Designing an antibody Fv against a Streptomyces SH3b domain-containing protein

How can an antibody grip a surface crowded with lysine and arginine? That is the problem posed by this site on an SH3b domain-containing protein from Streptomyces. These long, positively charged side chains are comfortable in water, so a binder that covers them must make up for the water it displaces while also fitting the nonpolar groups between them. All structures and binding effects here are computed, not measured, and may be mistaken.

Target sequence: MQLRAPARMAATAVLALSVTAGLAVTTAPTARAAQMPCKPRVYYKINTSGVNFRTGPSTSYASKGLLYKGDWGKKIATKGSWIKLRLGQKSRTGLAKNTTGWVAKKYAYDCVPLQLD

Starting Fv: VH: DVQLQESGPSLVKPSQTLSLTCSVTGDSIKDNEWSWIRKFPGNRLEYMGYVDPSGETFYNPSLKSRISITRDTSKNQYYLDLNSVTTEDTATYYCANLLKFYWGQGTLVTVSA VL: DIVLTQSPATLSVTPGNSVSLSCRASQSVDYDLHWYQQKSHESPRLLIKYASTRASGIPSRFRGRGRGTRFRLSINSVETEDFGMYFCQQSDELPFTFGGGTKLEIK

Here is the predicted structure of the unmutated complex.
């Protein structure tokens, strides 16, 4: 249940003092997360948690699920203030690698190389 | 080596549906976007649309909803259907992956009575 | 749609001389501008991807530069095999679009 309400993946890791919600992080417990490539400059990382990954380039389109900080994908295209991404790895909420969707551009940042002098 | 090859009829009558197949070897089509492009007489290129890994499509509005792009991942093929063609649809049709820069050889389709 | 305007439409050059081709976009495409060569009856051949990166196997005499709305393709010391059509293509905004082309021909 992570569509309109944000999923609390991190919140379920450890909660409360003496009663730690020992809900193990169920996302990717064994594999290293793939590093986002920086060349060519078409890869974008989500910098804010709880971002809708939509079927189209506006808020009127249904969400496929939420992306969280650190999720990333390859840019397929833009339309206005929206960017379509193909996920480069399974998202933190379990959307499969290569799932496509739209996010508002303001939540997606490319690999920012060190600035030239 | 990745190869893309268009196949289908070279002559289509007006009002019929132009149907083309792109056969892809050397890469799987399931994880990428696959496109159709056409080049008109006079060298103008037009992007027609794509199908993506989620099975979602984009179609150029210039085609006025006459276009359908589908795929069959088990055959590693994807398809173009262009309905209700006119002589203005005469062009060389290319299949391509514009993010990996693969292009097919191109196939000339003439629309003529 | 983003319009890509290529100039000049035709460039006549003596082999050994250098040329520069222009592509201007009607709005920013950032770095998402690619250059192709196309000879008669062939598919497009990628020369430069993402404004400035040469494709595999492309000679160093081909150089691309630009960002945003203004892009150039330079060919230093043109060789006889370089004659043909050159197109720019943007992959930023849907629908993707192509320039009208520059014909490079022997003087």
């Amino acid at each position: 249940m992570q569509l309109r309400a944000p999923a609390r993946m991190a919140a379920t890791a450890v909660l409360a003092l003496s009663v730690t919600a020992g809900l193990a992080v169920t996302t990717a417990p064994t594999a290293r997360a793939a590093q986002m490539p920086c060349k060519p400059r078409v890869y974008y990382k989500i910098n804010t948690s709880g971002v809708n990954f939509r079927t189209g380039p506006s808020t009127s389109y249904a969400s496929k699920g939420l992306l969280y900080k650190g999720d990333w994908g390859k840019k397929i295209a833009t339309k206005g203030s929206w960017i379509k991404l193909r996920l480069g790895q399974k998202s933190r909420t379990g959307l499969a690698k290569n799932t496509t969707g739209w996010v508002a551009k303001k939540y997606a940042y490319d690999c920012v190389p060190l600035q030239l002098d | 080596d990745v190869q893309l090859q268009e196949s289908g009829p070279s002559l289509v009558k007006p009002s019929q549906t132009l149907s083309l197949t792109c056969s892809v070897t050397g890469d799987s089509i399931k994880d990428n976007e696959w496109s159709w492009i056409r080049k008109f007489p006079g060298n103008r290129l037009e992007y027609m649309g794509y199908v993506d890994p989620s099975g979602e499509t984009f179609y150029n509005p210039s085609l006025k909803s006459r276009i359908s792009i589908t795929r069959d991942t088990s055959k590693n093929q994807y398809y173009l259907d262009l309905n209700s063609v006119t002589t203005e649809d005469t062009a060389t049709y290319y299949c391509a992956n514009l993010l990996k820069f693969y292009w097919g050889q191109g196939t000339l389709v003439t629309v003529s009575a | 749609d983003i319009v890509l305007t290529q100039s000049p439409a035709t460039l006549s050059v003596t082999p050994g001389n250098s040329v520069s081709l222009s592509c201007r976009a009607s709005q920013s495409v950032d770095y998402d501008l690619h250059w192709y060569q196309q000879k008669s009856h062939e598919s497009p051949r990628l020369l430069i991807k993402y404004a400035s990166t040469r494709a595999s196997g492309i000679p160093s005499r081909f150089r691309g530069r630009g960002r945003g709305t203004r892009f150039r393709l330079s060919i230093n010391s043109v060789e006889t095999e370089d004659f043909g059509m050159y197109f720019c293509q943007q992959s930023d905004e849907l629908p993707f679009t192509f320039g009208g082309g520059t014909k490079l021909e022997i003087k």

Numbering runs sequentially along each chain rather than following an antibody scheme. Binder residues are marked VH or VL. Each trial mutates the current lead, which is initially the starting Fv.

1. How does a variant with VH D52P and VL F96W stack up against the current lead on predicted binding? Result: Far behind it. In the lead, VH D52 in CDR-H2 forms a salt bridge with target K84 and a hydrogen bond to T100, while VL F96 in CDR-L3 rests against target A77. The variant has no reliable pose. Proline removes the charge and constrains the backbone, and tryptophan adds bulk, so either could be responsible.

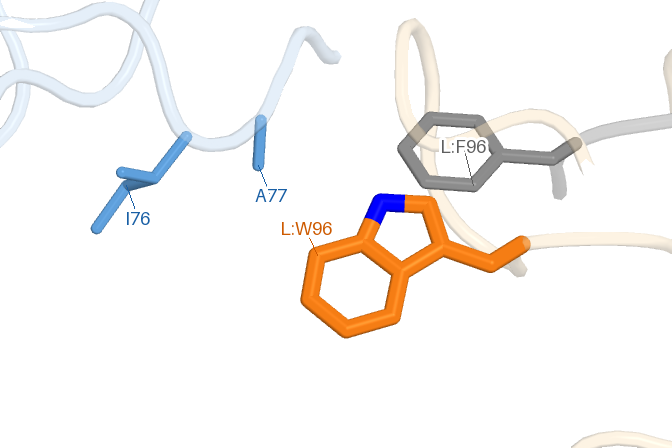
VL F96W beside target I76 and A77, with the old side chain in gray, the new one in orange and target residues in blue. Throughout, dashed lines are the polar contacts of just the one model drawn; the text follows the consensus of the predictions, so the two can differ.

2. What effect do VH L99F, VL Y50N and VL D92Y together have on predicted affinity? Result: It decreases sharply. VH L99 in CDR-H3 only grazes the target, but VL Y50 in CDR-L2 lies against target P40 and V42, and VL D92 in CDR-L3 pairs with target K75 and hydrogen-bonds to T78. The variant cannot be placed with confidence. Giving up both an aromatic contact and a charge pair is a plausible cause.

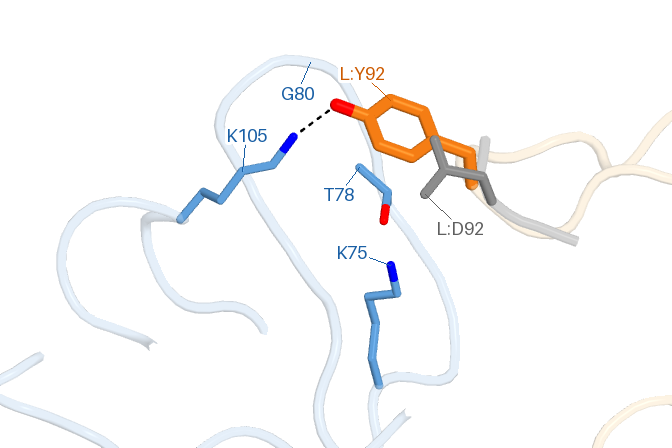
VL D92Y with target K75, T78, G80 and K105.

3. Should VH S54K, in CDR-H2, be considered a downgrade in predicted binding? Result: Yes, a large one. The serine hydrogen-bonds to target T100, including its backbone, whereas the lysine variant finds no dependable binding position. A long, positive side chain probably suits this spot poorly, with target K64 nearby.

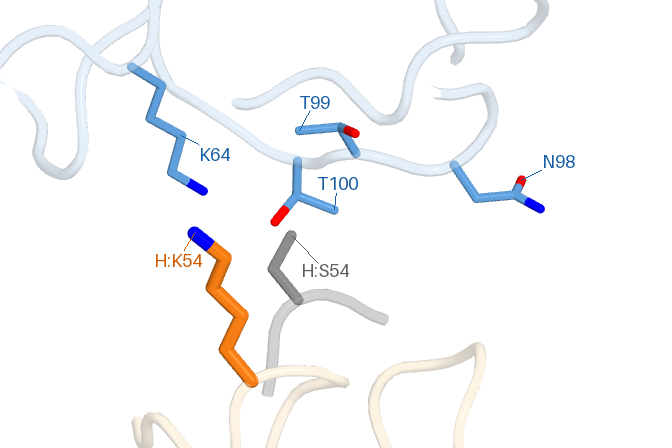
VH S54K with target K64, N98, T99 and T100.

4. How is a variant with VH E33I, VH E56Y and VL F96W predicted to compare with the current lead? Result: It falls well behind. VH E33 in CDR-H1 forms a salt bridge with target R86 and touches I76, and VH E56 in CDR-H2 pairs with target K64 and K84. Neither replacement carries a charge, and no convincing complex emerges. Lost charge pairing may explain this, although the larger ring at VL 96 could contribute.

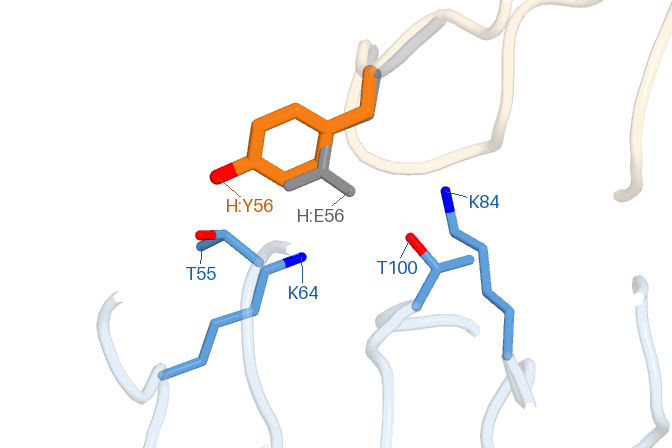
VH E56Y, with the variant overlaid on the earlier design's pose, near target T55, K64, K84 and T100.

5. What do VL D92W and VL F96V, both in CDR-L3, do to computed affinity? Result: They lower it greatly. Tryptophan cannot reproduce the aspartate's salt bridge to target K75, and valine has less reach than the phenylalanine that meets target A77. The variant's pose is uncertain, and the two effects cannot be separated.

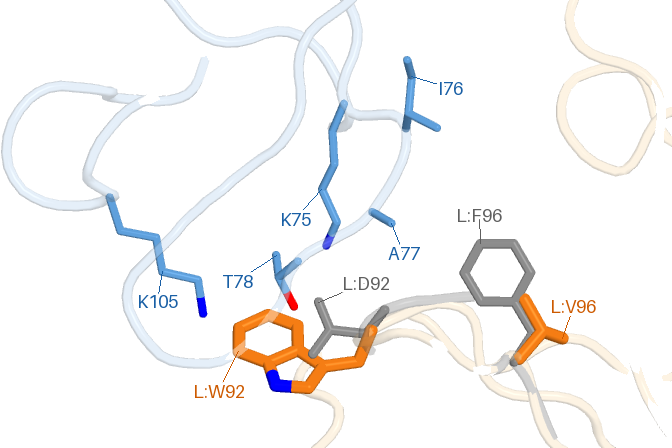
VL D92W and F96V, superimposed on the earlier design's pose, with target K75, I76, A77, T78 and K105.

6. Is VH L99E, in CDR-H3, a downgrade in modelled binding? Result: No, an upgrade. Leucine merely brushes target K74, K75, I76 and R86, while glutamate lies against K74 and forms salt bridges with K74 and R86. VH E33 also gains a salt bridge to target K84, although VH D31 loses its contact with target N98 and VH N32 its hydrogen bond to R86. Placing an acid between basic side chains apparently outweighs those losses. This variant becomes the current lead.

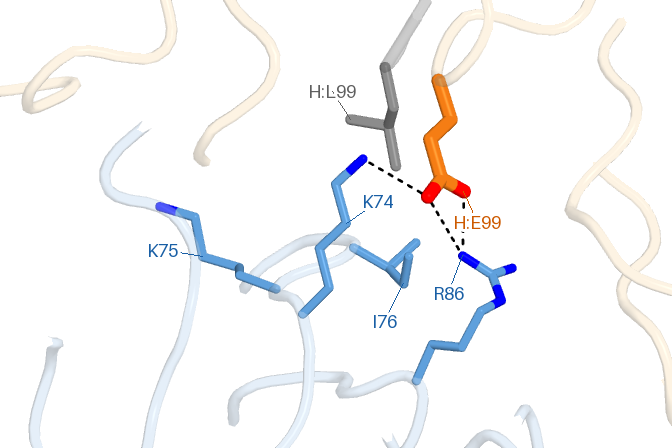
VH L99E among target K74, K75, I76 and R86.

7. Where does a variant with VH D52Y, VL D92N and VL F96N stand against the current lead on predicted binding? Result: A long way behind. The mutations remove the acids paired with target K84 and K75, along with the ring against A77, and no trustworthy pose results. Asparagine resembles aspartate in shape but cannot form a salt bridge, so charge may matter at VL 92, though this combination cannot prove it.

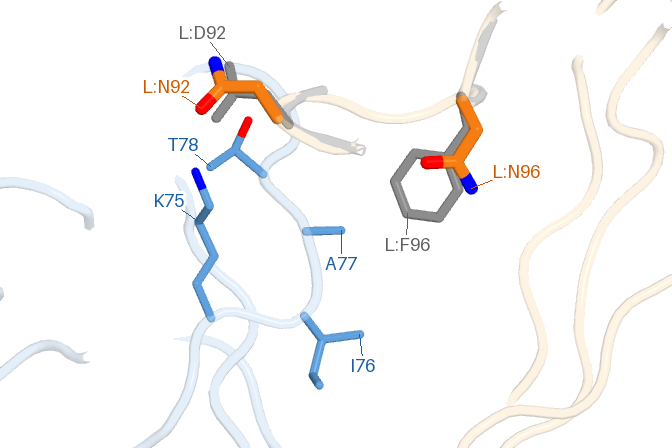
VL D92N and F96N, laid over the earlier design's pose, with target K75, I76, A77 and T78.

8. How do VH E99Q, VL E93N and VL F96A affect the expected affinity? Result: It drops steeply. Glutamine lacks the charge that links VH E99 to target K74 and R86. In CDR-L3, the shorter asparagine may miss the hydrogen bonds from VL E93 to target T78 and the G80 backbone, and alanine strips away the ring beside A77. With the variant's position unresolved, these remain possible causes only.

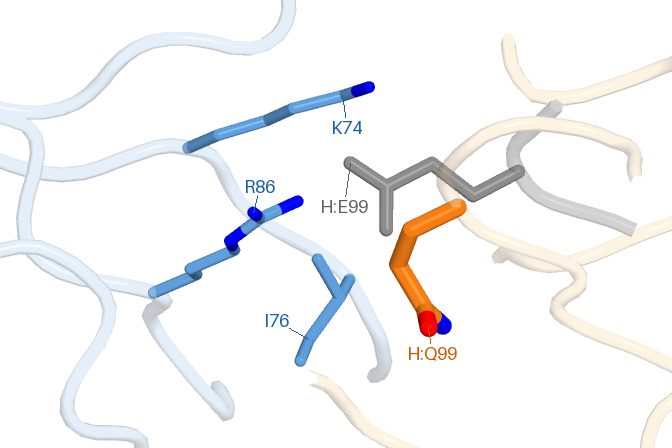
VH E99Q with target K74, I76 and R86.

9. Does VH L98F, in CDR-H3, count as a downgrade in predicted binding? Result: Yes, a plain one. Neither leucine nor phenylalanine makes lasting contact with the target, so the contacts do not explain the loss. The larger ring might disturb the loop that presents VH E99.

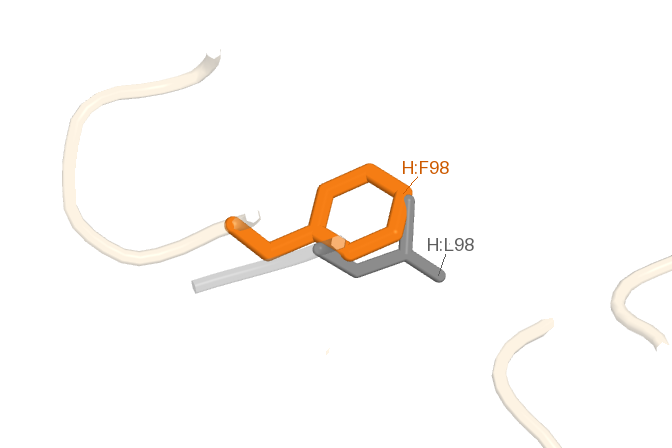
VH L98F, with no target residue close enough to be drawn.

10. How does the combination of VH N32D, VH D52Y and VL E93Q measure up to the current lead in computed binding? Result: It trails badly. VH N32 in CDR-H1 barely reaches target R86, VH D52 pairs with K84, and VL E93 hydrogen-bonds to T78 and G80. The variant lacks a credible pose. Any benefit from a new acid near target R86 seems insufficient to offset removing the established ones.

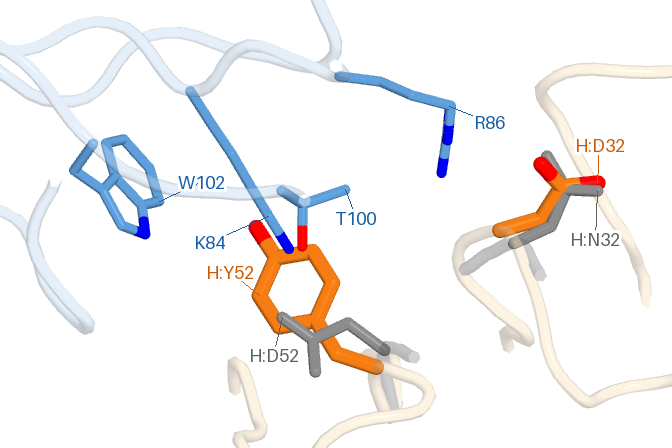
VH D52Y and N32D, overlaid on the earlier design's pose, with target K84, R86, T100 and W102.

11. What effect do VH D31R in CDR-H1 and VL Y31V in CDR-L1 have on predicted affinity? Result: It increases. The backbone hydrogen bond from VH 31 to target R86 disappears, and the arginine makes no persistent contact. Valine rests against target R41 as tyrosine did, and VH P53 loses contact with target T100. These changes do not account for the gain, and neither mutation can be credited alone. Both are carried into the new lead.

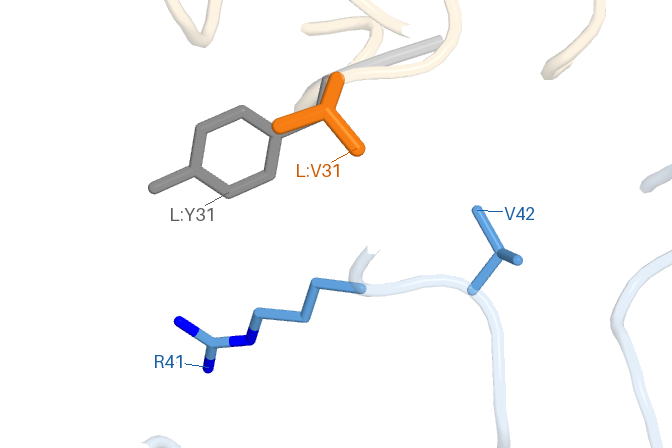
VL Y31V beside target R41 and V42.

12. Is a variant with VH D52S, VL D30Y and VL L94F a downgrade in expected binding? Result: Yes, a severe one. Serine gives up the salt bridge to target K84, while VL D30 in CDR-L1 only skims target R41. VL L94 in CDR-L3 fits against target A77 and W102 and shares a backbone hydrogen bond with T78, an arrangement that phenylalanine might crowd. No reliable complex is available to tell these effects apart.

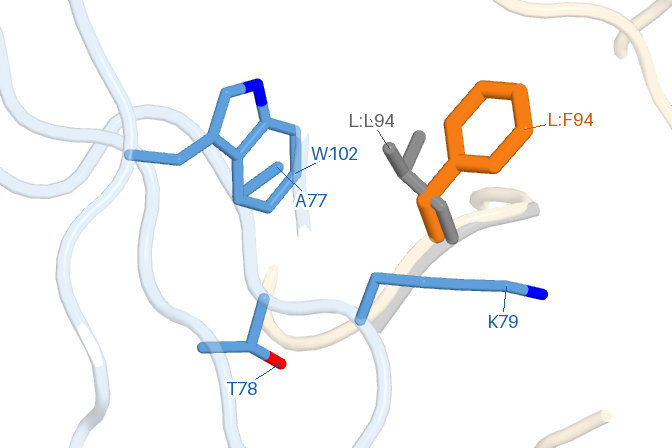
VL L94F, superimposed on the earlier design's pose, with target A77, T78, K79 and W102.

13. How does VH S54D with VH L98F stack up against the current lead on modelled binding? Result: Far behind it. VH 54 exchanges the hydrogen bond it now makes to target K64 for a salt bridge, and VH 98 still has no steady contact. However, the binder shifts, separating VL V31 from target R41 and VL Y50 from P40 and V42. The new charge pair apparently cannot compensate.

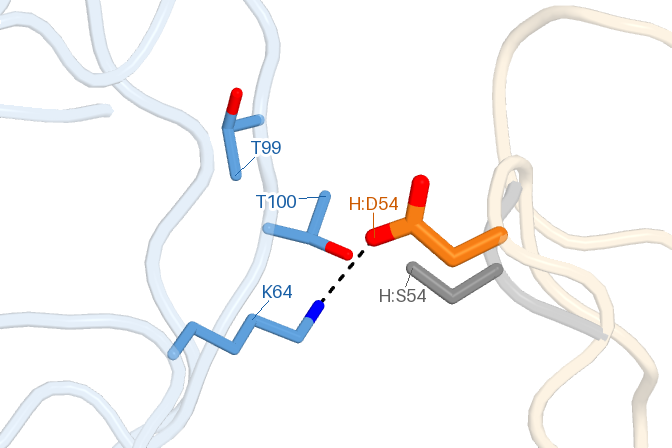
VH S54D with target K64, T99 and T100.

14. What does VH S54D alone do to predicted affinity? Result: It reduces it sharply. Serine's hydrogen bond to target K64 gives way to a variant with no well-defined pose. The aspartate is therefore costly in this lead even without VH L98F, despite the positive charge nearby. The contacts do not reveal why.

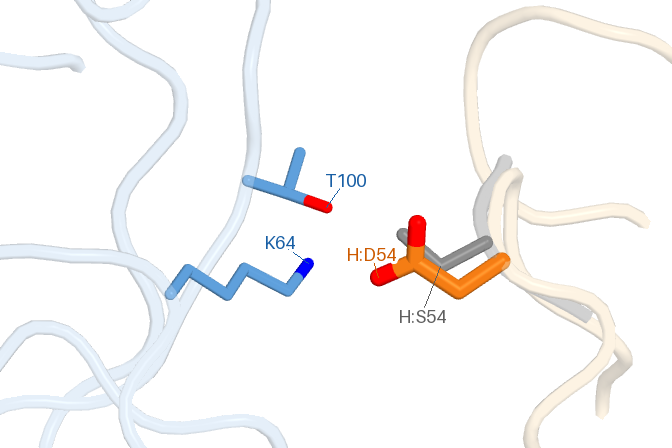
VH S54D, laid over the earlier design's pose, near target K64 and T100.

15. Should VH S54R with VL D30Y be considered a downgrade in computed binding? Result: Yes, a major one. Arginine replaces the serine that bonds to target K64, tyrosine replaces an acid at the fringe of target R41, and the pose becomes uncertain. Repulsion from K64 would fit the earlier lysine result, but the tyrosine may share the blame.

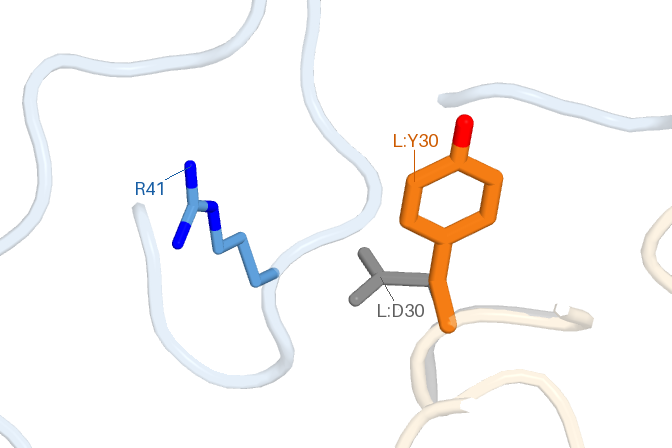
VL D30Y, overlaid on the earlier design's pose, beside target R41.

16. How does a variant with VH N32S, VH F58Y and VL Y50F compare with the current lead on predicted binding? Result: It lags far behind. VH 32 still only grazes target R86, and VH 58 in CDR-H2 loses its contact with target K79. Phenylalanine at VL 50 still covers target P40 and V42 but lacks the hydroxyl that bonds to K74. VH R31 gains a backbone hydrogen bond to target R86, yet the losses at the lysines seem to matter more.

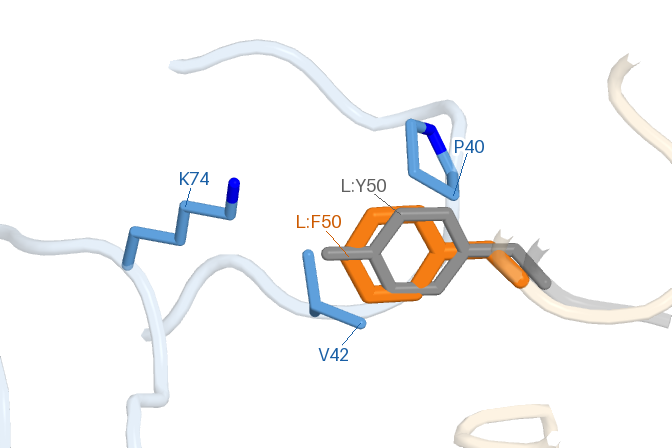
VL Y50F with target P40, V42 and K74.

17. What effect do VH S54D, VH F58D and VH K100N together have on expected affinity? Result: It increases. VH D54 lies against target K64 and forms a salt bridge with it, while VH D58 replaces a ring's contact with target K79 by another salt bridge. VH 100 in CDR-H3 has no steady contact before or after. VL L94 gains contact with target K79 and VH R31 a backbone hydrogen bond to R86, though VH Y50 loses its hydrogen bond to K84. Since VH S54D fares badly alone, its companions may help hold a pose that suits it, but their separate roles are unknown. All three mutations are kept.

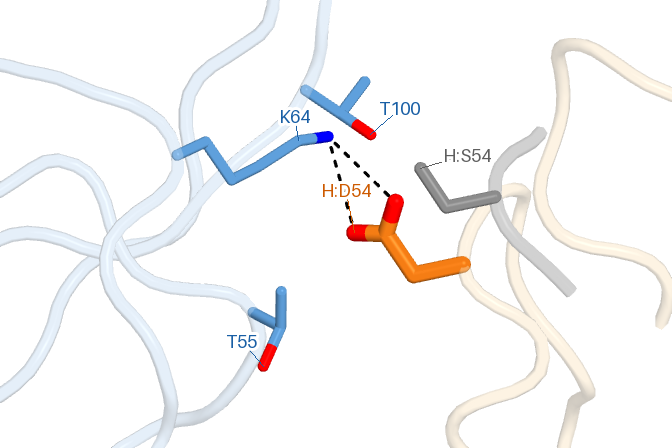
VH S54D with target T55, K64 and T100.

The variant from trial 17 is the best design overall. It carries VH D31R, S54D, F58D, L99E and K100N plus VL Y31V, has a confidently modelled interface, and is predicted to bind far better than the starting Fv.

Final Fv: VH: DVQLQESGPSLVKPSQTLSLTCSVTGDSIKRNEWSWIRKFPGNRLEYMGYVDPDGETDYNPSLKSRISITRDTSKNQYYLDLNSVTTEDTATYYCANLENFYWGQGTLVTVSA VL: DIVLTQSPATLSVTPGNSVSLSCRASQSVDVDLHWYQQKSHESPRLLIKYASTRASGIPSRFRGRGRGTRFRLSINSVETEDFGMYFCQQSDELPFTFGGGTKLEIK

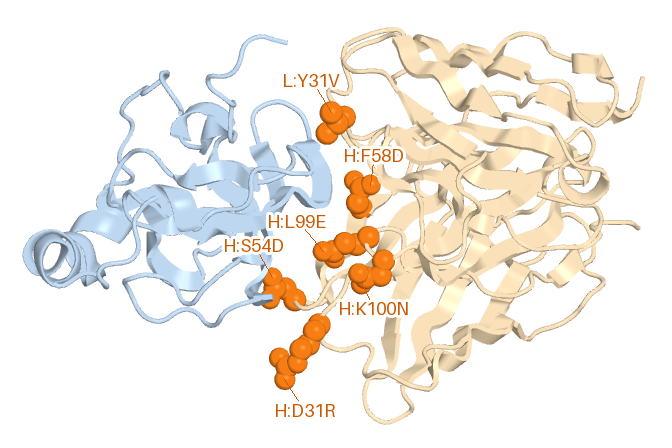
The whole final complex, with the target in pale blue, the binder in pale orange and side chains that differ from the start as orange spheres.

What does this target want from a binder? The predictions favor acids placed to meet its basic side chains. VH E99 reaches target K74 and R86 and is the one improvement isolated by a single mutation. VH E33 meets target K84 and R86, VH D52 meets K84, and VL D32 and D92 meet K75. VH D54 and D58 pair with target K64 and K79, but the evidence supports them only together and alongside VH N100.

Among the other contacts, the predictions favor keeping VL L94 against target A77 and W102, VL F96 against A77, and VL E93 for hydrogen bonds to T78 and G80. Tyrosine at VL 50 offers both a ring for target P40 and V42 and a hydroxyl for K74. These preferences are less certain, because the positions are mutated only in combinations or, like VL D32, not at all.

The predictions disfavor neutralizing established salt bridges, putting a positive side chain at VH 54, and enlarging VH L98 to phenylalanine. Net charge alone is a poor guide: VH D31R belongs to an improved variant, while VH S54D by itself is predicted to weaken binding greatly. An added acid appears to help when the rest of the interface can stay in place around it.